# Designing a minibinder against ribosomal protein bS6

The target was small ribosomal subunit protein bS6 from an Actinomycetes bacterium.

Target sequence: MRHYEAVIIYDMAVDPQEIQVSLDKTLATISAFEGTPGSVDRWGRRTFAYEVNHKREGYYIIASFAGEPATVAELDRSLGIADEVVRHKIIRLPDNVVAARAASV

Starting binder: SKEEVLRLLEDPEIQKEVEELFEAYRKGDDKKVREKIKEVAKLTKNEDIAARVVFIIGAEMDVNPEPLIEKLREEMAKR

A model of the two together, with the target as the first chain:
Amino acid sequence: MRHYEAVIIYDMAVDPQEIQVSLDKTLATISAFEGTPGSVDRWGRRTFAYEVNHKREGYYIIASFAGEPATVAELDRSLGIADEVVRHKIIRLPDNVVAARAASV
Amino acid sequence: SKEEVLRLLEDPEIQKEVEELFEAYRKGDDKKVREKIKEVAKLTKNEDIAARVVFIIGAEMDVNPEPLIEKLREEMAKR
């Protein structure tokens, strides 16, 4: 089981309720592909460093999860085709980073 | 902490420095990438905070941040 962190940047023009539905689907996908959702941190509205597709802001969600490479592959695929998602990236977290975050609570 | 990451992300000089790192990476300028990694490593003493700053800016630029985060973690671990 590996640990990951996703940044998901939603289009601010999308209703907040639709963002929540999209997030719920993402968490369900993690579970369906043998993963375990972790923390979900809503950073809220943030302005991009530069304009992307005539957009200068997005709604940022940072989510951690445990899973397998197949979990990540499906998440990459589904987020990549979601119209409400402007950007996403997923990185693997080294075990020492995960342990350090847990100890800092 | 989240607050420290957000504070760093709002600093225009830090954003510029990390953006230049990603631009050097896109160009395949390995020498400049190594130089910029050392500069980014000075942003904070906390490896995870520095990595998260790079993660977020990379996502905004639509560039896979993982290889640069790995280099950054390696650089900071030497100190």
């Amino acid at each position: 089981m590996r640990h990951y962190e996703a940044v998901i940047i939603y289009d601010m023009a999308v209703d907040p309720q639709e963002i929540q539905v999209s997030l719920d689907k993402t968490l369900a996908t993690i579970s369906a592909f043998e993963g375990t959702p972790g923390s979900v941190d809503r950073w809220g509205r943030r302005t991009f460093a530069y304009e992307v597709n005539h957009k200068r802001e997005g709604y940022y969600i940072i989510a951690s999860f445990a899973g397998e490479p197949a979990t990540v592959a499906e998440l990459d695929r589904s987020l990549g085709i979601a119209d409400e998602v402007v950007r996403h990236k997923i990185i693997r977290l080294p075990d020492n980073v995960v342990a350090a975050r847990a100890a800092s609570v | 902490s989240k607050e420290e990451v957000l504070r760093l992300l709002e600093d225009p000089e830090i954003q510029k420095e990390v953006e230049e790192l990603f631009e050097a990476y896109r160009k395949g300028d390995d020498k400049k990438v190594r130089e910029k990694i050392k500069e980014v490593a000075k942003l904070t003493k906390n490896e995870d905070i520095a990595a998260r700053v790079v993660f977020i800016i990379g996502a905004e630029m639509d560039v896979n941040p993982e290889p640069l985060i790995e280099k950054l973690r390696e650089e900071m671990a030497k100190r």

Nothing here was measured: all structures and all effects on binding were computed.

## The loop beside target Lys89 and the surrounding helices

The binder with V63D was predicted to be a comparable hit to the starting design, which remained the template (the best design so far, on which each candidate was built). Both valine and aspartate at this loop position only grazed target Lys89, and the new negative charge formed no salt bridge with it.

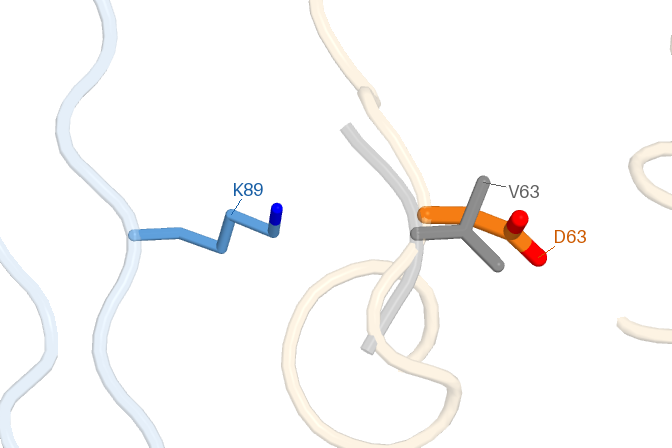
V63D beside target Lys89, with the old side chain in gray, the new one in orange and the target residue in blue. Each close-up shows one of several predicted models, with close polar atoms joined by dashes; the text follows the consensus of the predictions, so the two can differ.

The E60D/D62L variant lost a great deal of predicted affinity. On binder helix 4, Asp60 kept glutamate's salt bridge to target Arg46 and hydrogen bond to target Tyr60. In the loop, Leu62 lay against target Val52 and Arg87 but gave up aspartate's salt bridge to Lys89. Either the shorter acid or the missing charge could have been responsible.

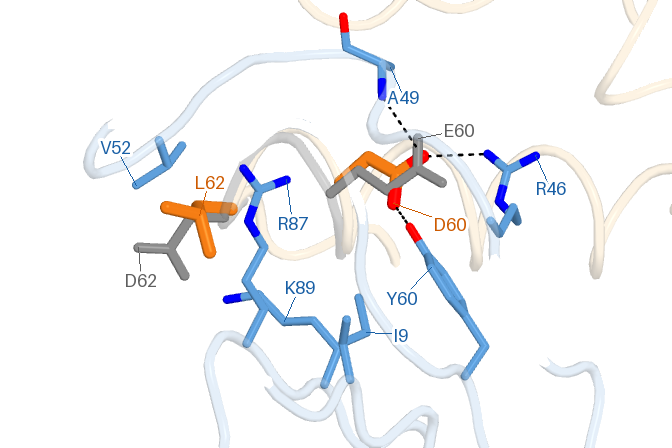
E60D/D62L among target Arg46, Ala49, Val52, Tyr60, Arg87 and Lys89.

Built from the template, V5M/A59W was modelled as by far the weaker binder. Met5 on helix 1 touched target Trp43, as valine had. On helix 4, Ala59 had rested against target Lys89, while tryptophan also reached Val7, Ile9, Arg87 and His88. Binder Phe55 lost contact with target Glu5, Ala6 and Val7, suggesting that added bulk displaced existing packing, though neither mutation was tested alone.

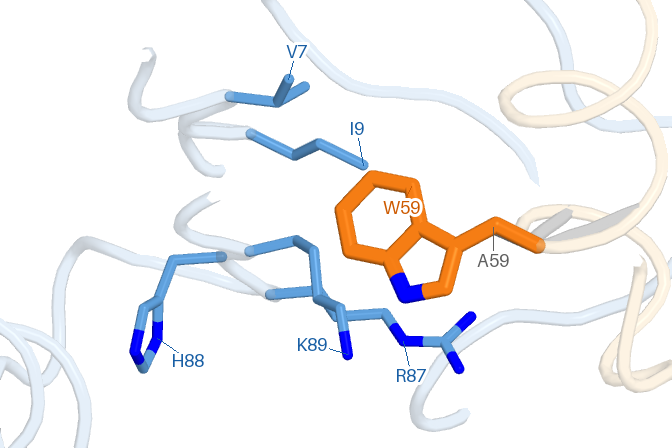
A59W with target Val7, Ile9, Arg87, His88 and Lys89, the old binder overlaid on the new pose.

Predicted binding deteriorated after D48E/R73Y. Glu48 on binder helix 4 preserved the salt bridge to target Arg101. Tyr73 on helix 5 kept arginine's contact with target Pro94 and added Val97. Binder Ile56 came away from target Val7, but the contacts offered no clear cause for the decline.

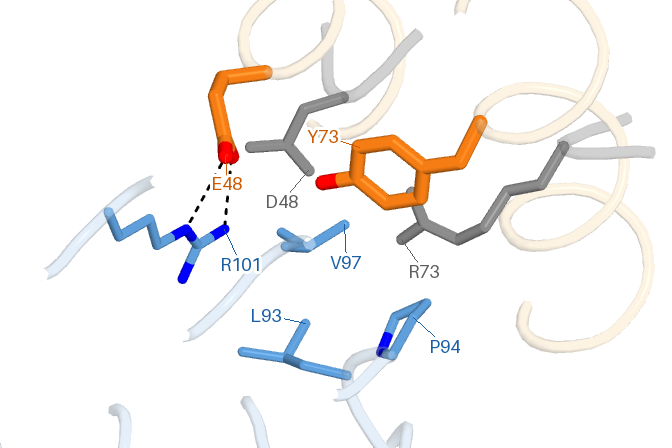
D48E/R73Y with target Leu93, Pro94, Val97 and Arg101.

The candidate with V63P was computed to be a weaker hit than the template. Where valine had brushed target Lys89, proline's backbone hydrogen-bonded to it, but neighbouring binder Asp62 lost contact with target Arg87. Since aspartate had been tolerated at position 63, proline's rigidity may have strained the loop.

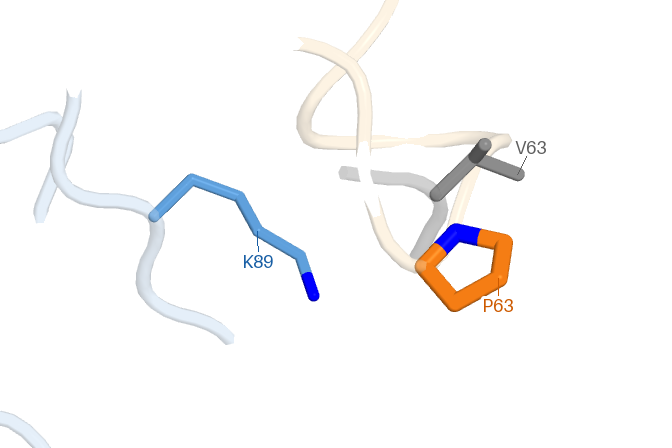
V63P beside target Lys89.

## The target's sheet and the loop around its Tyr50

The F55L variant gained predicted affinity and became the template. Phe55 on binder helix 4 had covered target Glu5, Ala6, Val7, Lys89 and Ile91, and leucine retained Val7, Lys89 and Ile91. Binder Ile56 moved from target Val7 to Ile62, and binder Ala59 gained a backbone hydrogen bond to target Arg87. A smaller hydrophobic side chain plausibly let the helix settle better against the sheet.

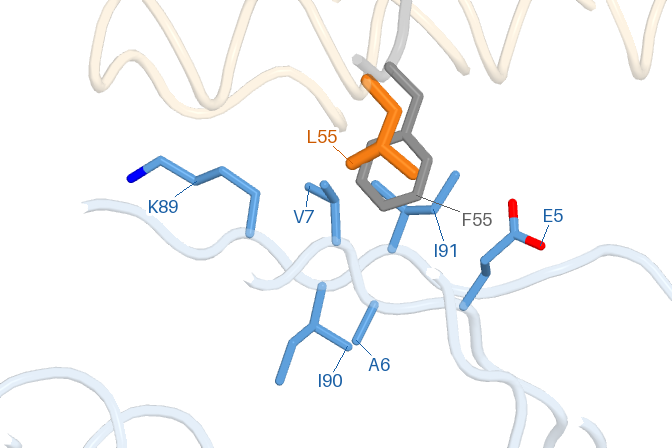
F55L against target Glu5, Ala6, Val7, Lys89, Ile90 and Ile91.

Made from this new template, E60N was predicted to be much the weaker binder. Binder Glu60 had touched target Phe48, Ala49 and Tyr60, hydrogen-bonding to Tyr60 and to the backbone of Ala49 and Tyr50. Asparagine retained only the Phe48 contact and a backbone hydrogen bond to target Arg87. The shorter, neutral amide probably could not replace a carboxylate that tied the target's loop and strand together.

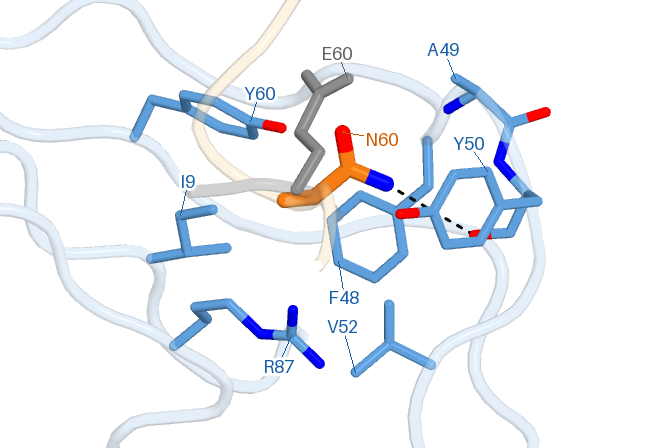
E60N among target Phe48, Ala49, Tyr50, Tyr60 and Arg87.

Modelled binding deteriorated sharply after V5I/P65F. Binder Ile5 still met target Trp43, and Phe65 on helix 5 met target Lys89 as proline had. Binder Leu55, however, lost its own contact with that lysine. The large ring may have crowded the site, or helix 5 may have needed proline near its start, but the two mutations were not separated.

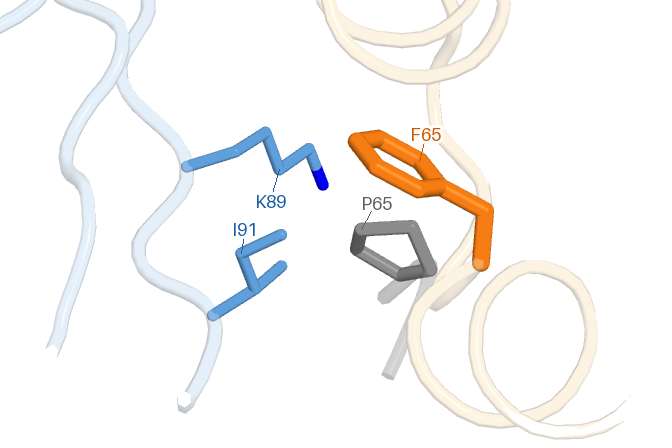
P65F beside target Lys89 and Ile91.

The binder with K2I/I56F was a far weaker predicted hit than the template. Ile2 on helix 1 kept lysine's contact with target Trp43. On helix 4, Ile56 had sat against target Trp43 and Ile62, and phenylalanine extended to Val7 and Tyr60 as well. Binder Leu55 lost target Lys89, and binder Glu60 lost its hydrogen bond to target Ala49, as might happen if the ring wedged the helix out of place.

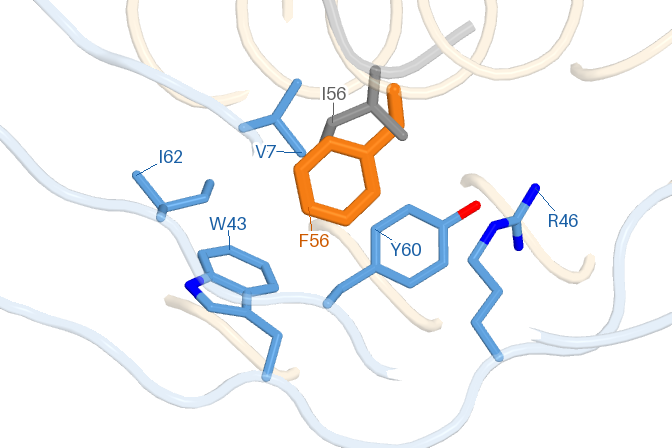
I56F among target Val7, Trp43, Arg46, Tyr60 and Ile62.

The K2R/E66Q variant roughly kept its computed affinity and was not carried forward. Binder Arg2 stayed against target Trp43 and added a salt bridge to Asp41. On helix 5, Gln66 reproduced glutamate's contact with target Ile91 and its hydrogen bond to the Arg92 backbone, neither of which requires a charge.

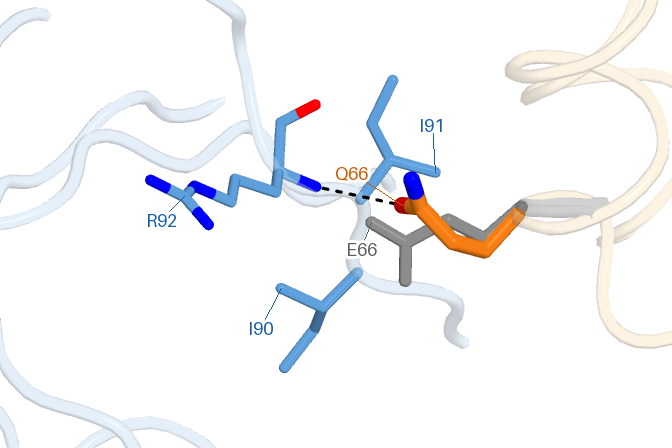
E66Q beside target Ile90, Ile91 and Arg92.

V5I/I56F, built from the same template, was expected to bind far more weakly. Binder Ile5 stayed on target Trp43, and Phe56 again spread onto target Val7 and Tyr60. Binder Leu55 again lost target Lys89, and binder Asp48 lost its salt bridge to target Arg101. The recurrence suggested excess bulk at position 56, although V5I had also appeared in a poor candidate and could not be cleared.

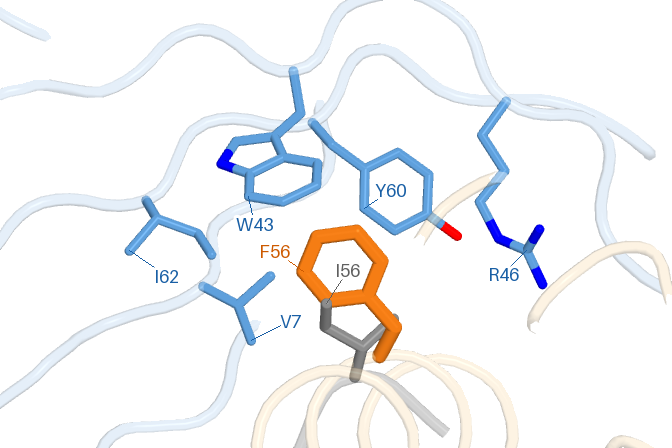
I56F with target Val7, Trp43, Arg46, Tyr60 and Ile62 around it.

Predicted binding improved after E19I/E66Q, and both mutations joined F55L in the template. Ile19 on helix 2 lay against target Tyr50, as glutamate had, while Gln66 preserved the contacts with target Ile91 and Arg92. Binder Ile56 also reached target Tyr60. A hydrophobic side chain may suit the Tyr50 ring better than a carboxylate, which is costly to shield from water. E19I was never tested alone, so the gain belonged to the pair.

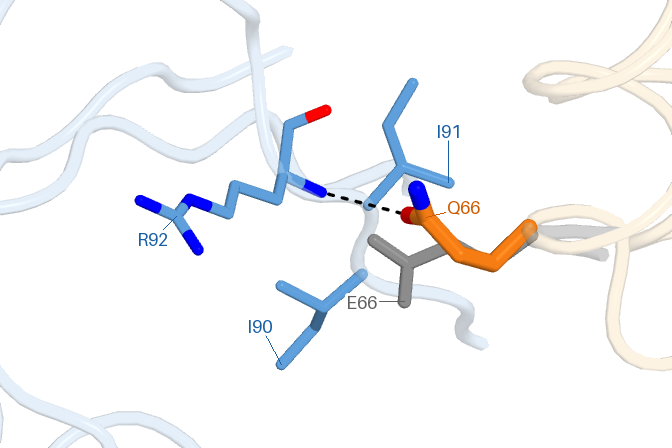
E66Q alongside target Ile90, Ile91 and Arg92.

The candidate with R52I/I56M was modelled as a weaker hit than the updated template. Arg52 on binder helix 4 had formed a salt bridge with target Glu5 while sitting near the like-charged Arg101. Isoleucine removed both interactions and only skimmed target Trp43 and Ile62. Binder Met56 kept the same partners as Ile56, while Asp48 lost its bridge to target Arg101. The lost ion pairs may have outweighed any relief from repulsion, though methionine could also have contributed.

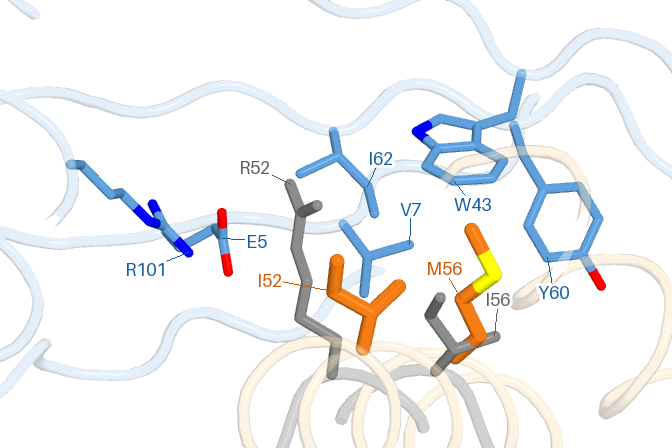
R52I/I56M among target Glu5, Trp43, Tyr60, Ile62 and Arg101.

## Binder helix 5 and target Pro94

The L68P variant held about the same predicted affinity, and the template was unchanged. Neither leucine nor proline at this helix 5 position made lasting contact with the target, though binder Pro65 picked up target Ile91. Proline usually destabilizes a helix, so this result was no assurance about folding.

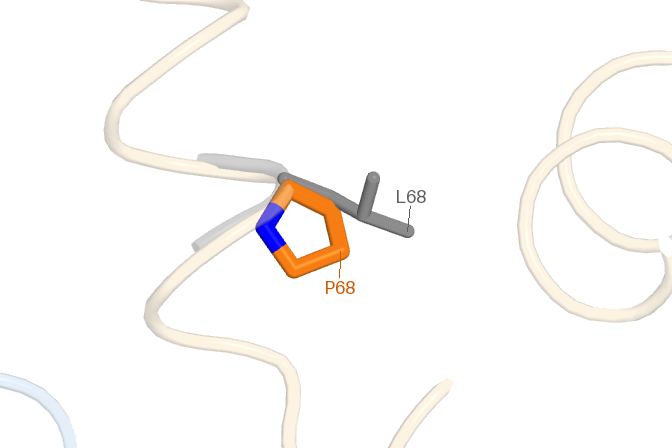
L68P on the binder, with no target residue near enough to draw.

Introduced alone into the template, R73Y gave the weaker binder in the predictions. Tyrosine once more added target Val97 to the Pro94 contact, while binder Asp48 lost its own contact with Val97. This mutation could therefore have accounted for the earlier D48E/R73Y decline. A flexible, charged side chain may suit this edge better than an aromatic ring.

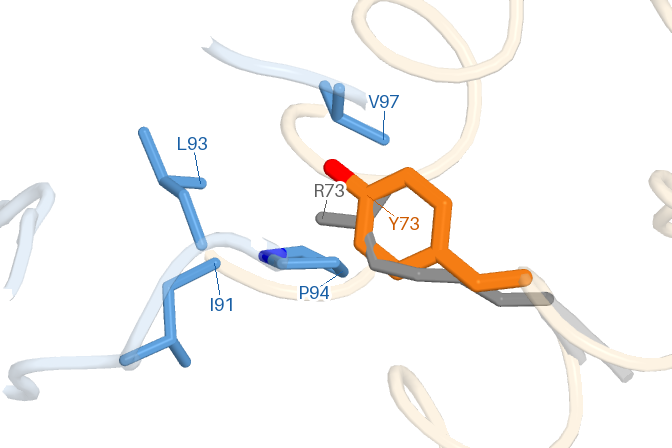
R73Y with target Ile91, Leu93, Pro94 and Val97.

## Around target Trp43, Ala49 and Tyr60

Computed binding deteriorated after E60F. Binder Phe60 touched target Ile9, Arg56, Tyr60 and Arg87 but made none of glutamate's hydrogen bonds. Binder Gln15 and Met61 also came away from target Ala49 and Tyr50, respectively. Together with the asparagine result, this suggested that the site needed both reach and hydrogen-bond acceptors.

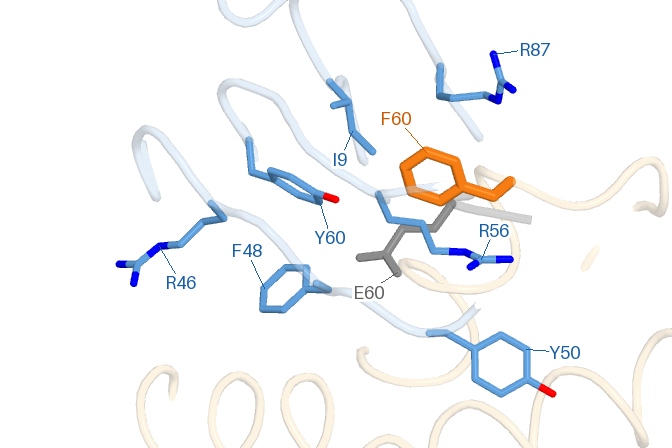
E60F among target Ile9, Phe48, Tyr50, Arg56, Tyr60 and Arg87.

The binder with L9P was predicted to be a weaker hit than the template. Leu9 on helix 1 had only glancing contacts with target Trp43, Arg46 and Ala49, and proline had none that persisted. Binder Lys2 also lost target Trp43. Proline may have distorted the helix that presents side chains to this tryptophan.

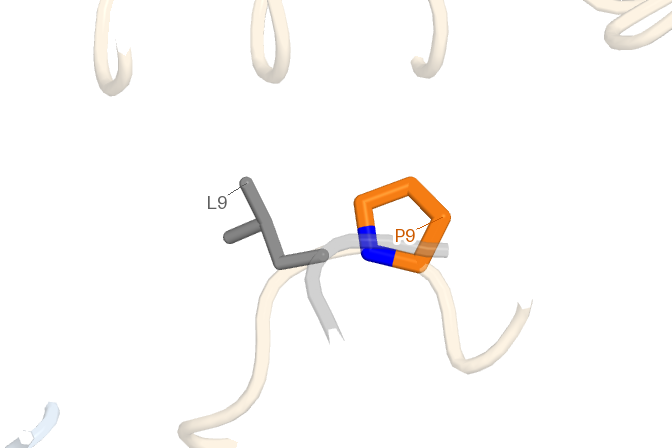
L9P with the old binder overlaid on the new pose and no target residue close enough to show.

The K2R variant kept roughly the template's modelled affinity and was not adopted. Binder Arg2 again retained the contact with target Trp43 and added a salt bridge to Asp41. Ion pairs at an interface's rim compete with water, which may explain why this one brought no clear benefit in either candidate.

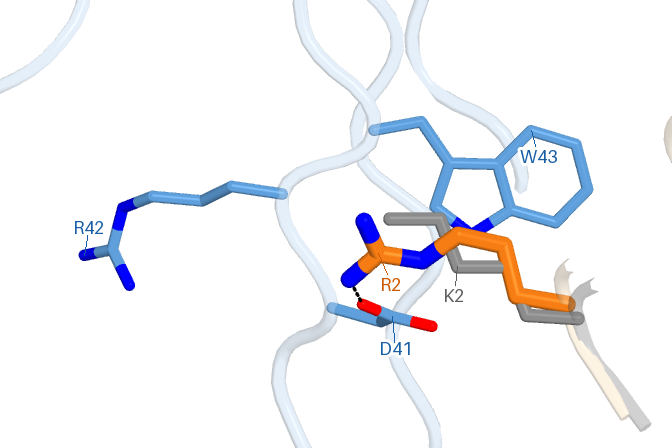
K2R beside target Asp41, Arg42 and Trp43.

Built from the template, I57L was predicted to be neither stronger nor weaker, and was left out. Ile57 on binder helix 4 had lightly brushed target Ala49, and leucine brushed Arg46 too. Exchanging similar hydrophobic residues at so marginal a contact apparently mattered little.

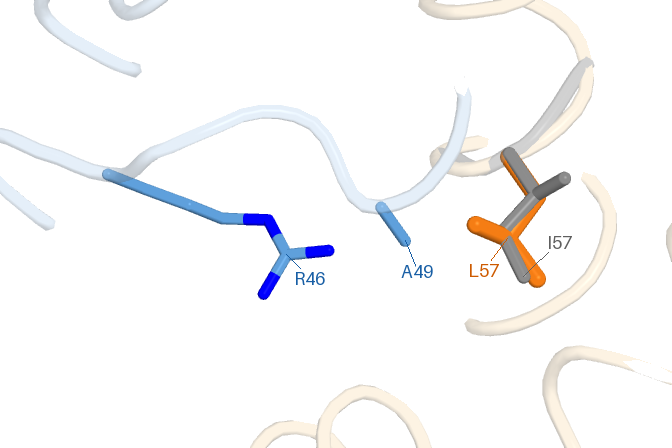
I57L near target Arg46 and Ala49.

## The interface as a whole

The best design carried E19I/F55L/E66Q. It was predicted to bind better than the starting design, and its interface was modelled with confidence.

Final binder: SKEEVLRLLEDPEIQKEVIELFEAYRKGDDKKVREKIKEVAKLTKNEDIAARVVLIIGAEMDVNPQPLIEKLREEMAKR

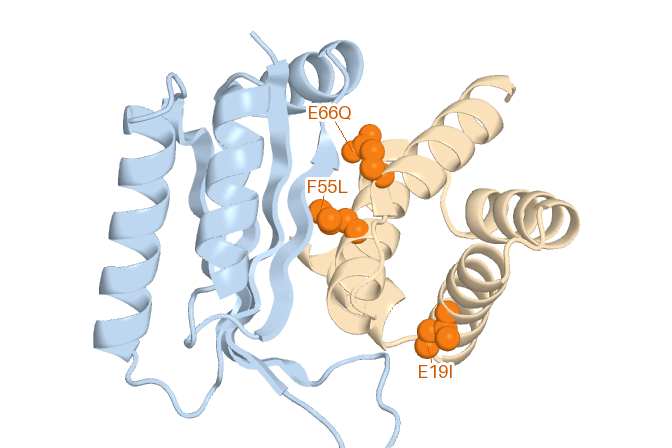
The final complex, with the target in pale blue, the binder in pale orange and the E19I/F55L/E66Q side chains as orange spheres.

The predictions favored modest hydrophobic side chains where binder helix 4 crossed the target's sheet. Binder Leu55 lay over target Val7, Lys89 and Ile91, binder Ile56 against target Trp43, Tyr60 and Ile62, and binder Ala59 beside target Val7 and Lys89. Leucine outperformed phenylalanine at 55, and candidates with aromatics at 56 or 59 fared far worse, always alongside another mutation.

Around that core, they favored glutamate at binder position 60, long enough to hydrogen-bond to target Tyr60 and the backbone of Ala49 and Tyr50. The best design also kept salt bridges from binder Asp48, Arg52 and Asp62 to target Arg101, Glu5 and Lys89, respectively, though none was tested in isolation. At the edges, the preferred binder had Ile19 against target Tyr50 together with Gln66 at the target's Arg92 backbone, Arg73 by target Pro94, and an unbroken helix 1 along target Trp43.

The predictions argued against extra bulk in the core, shortening or removing the carboxylate at binder position 60, tyrosine at 73, and proline at 9 or 63. They favored side chains that fitted the sheet and preserved the surrounding polar bonds over those that simply touched more of the target.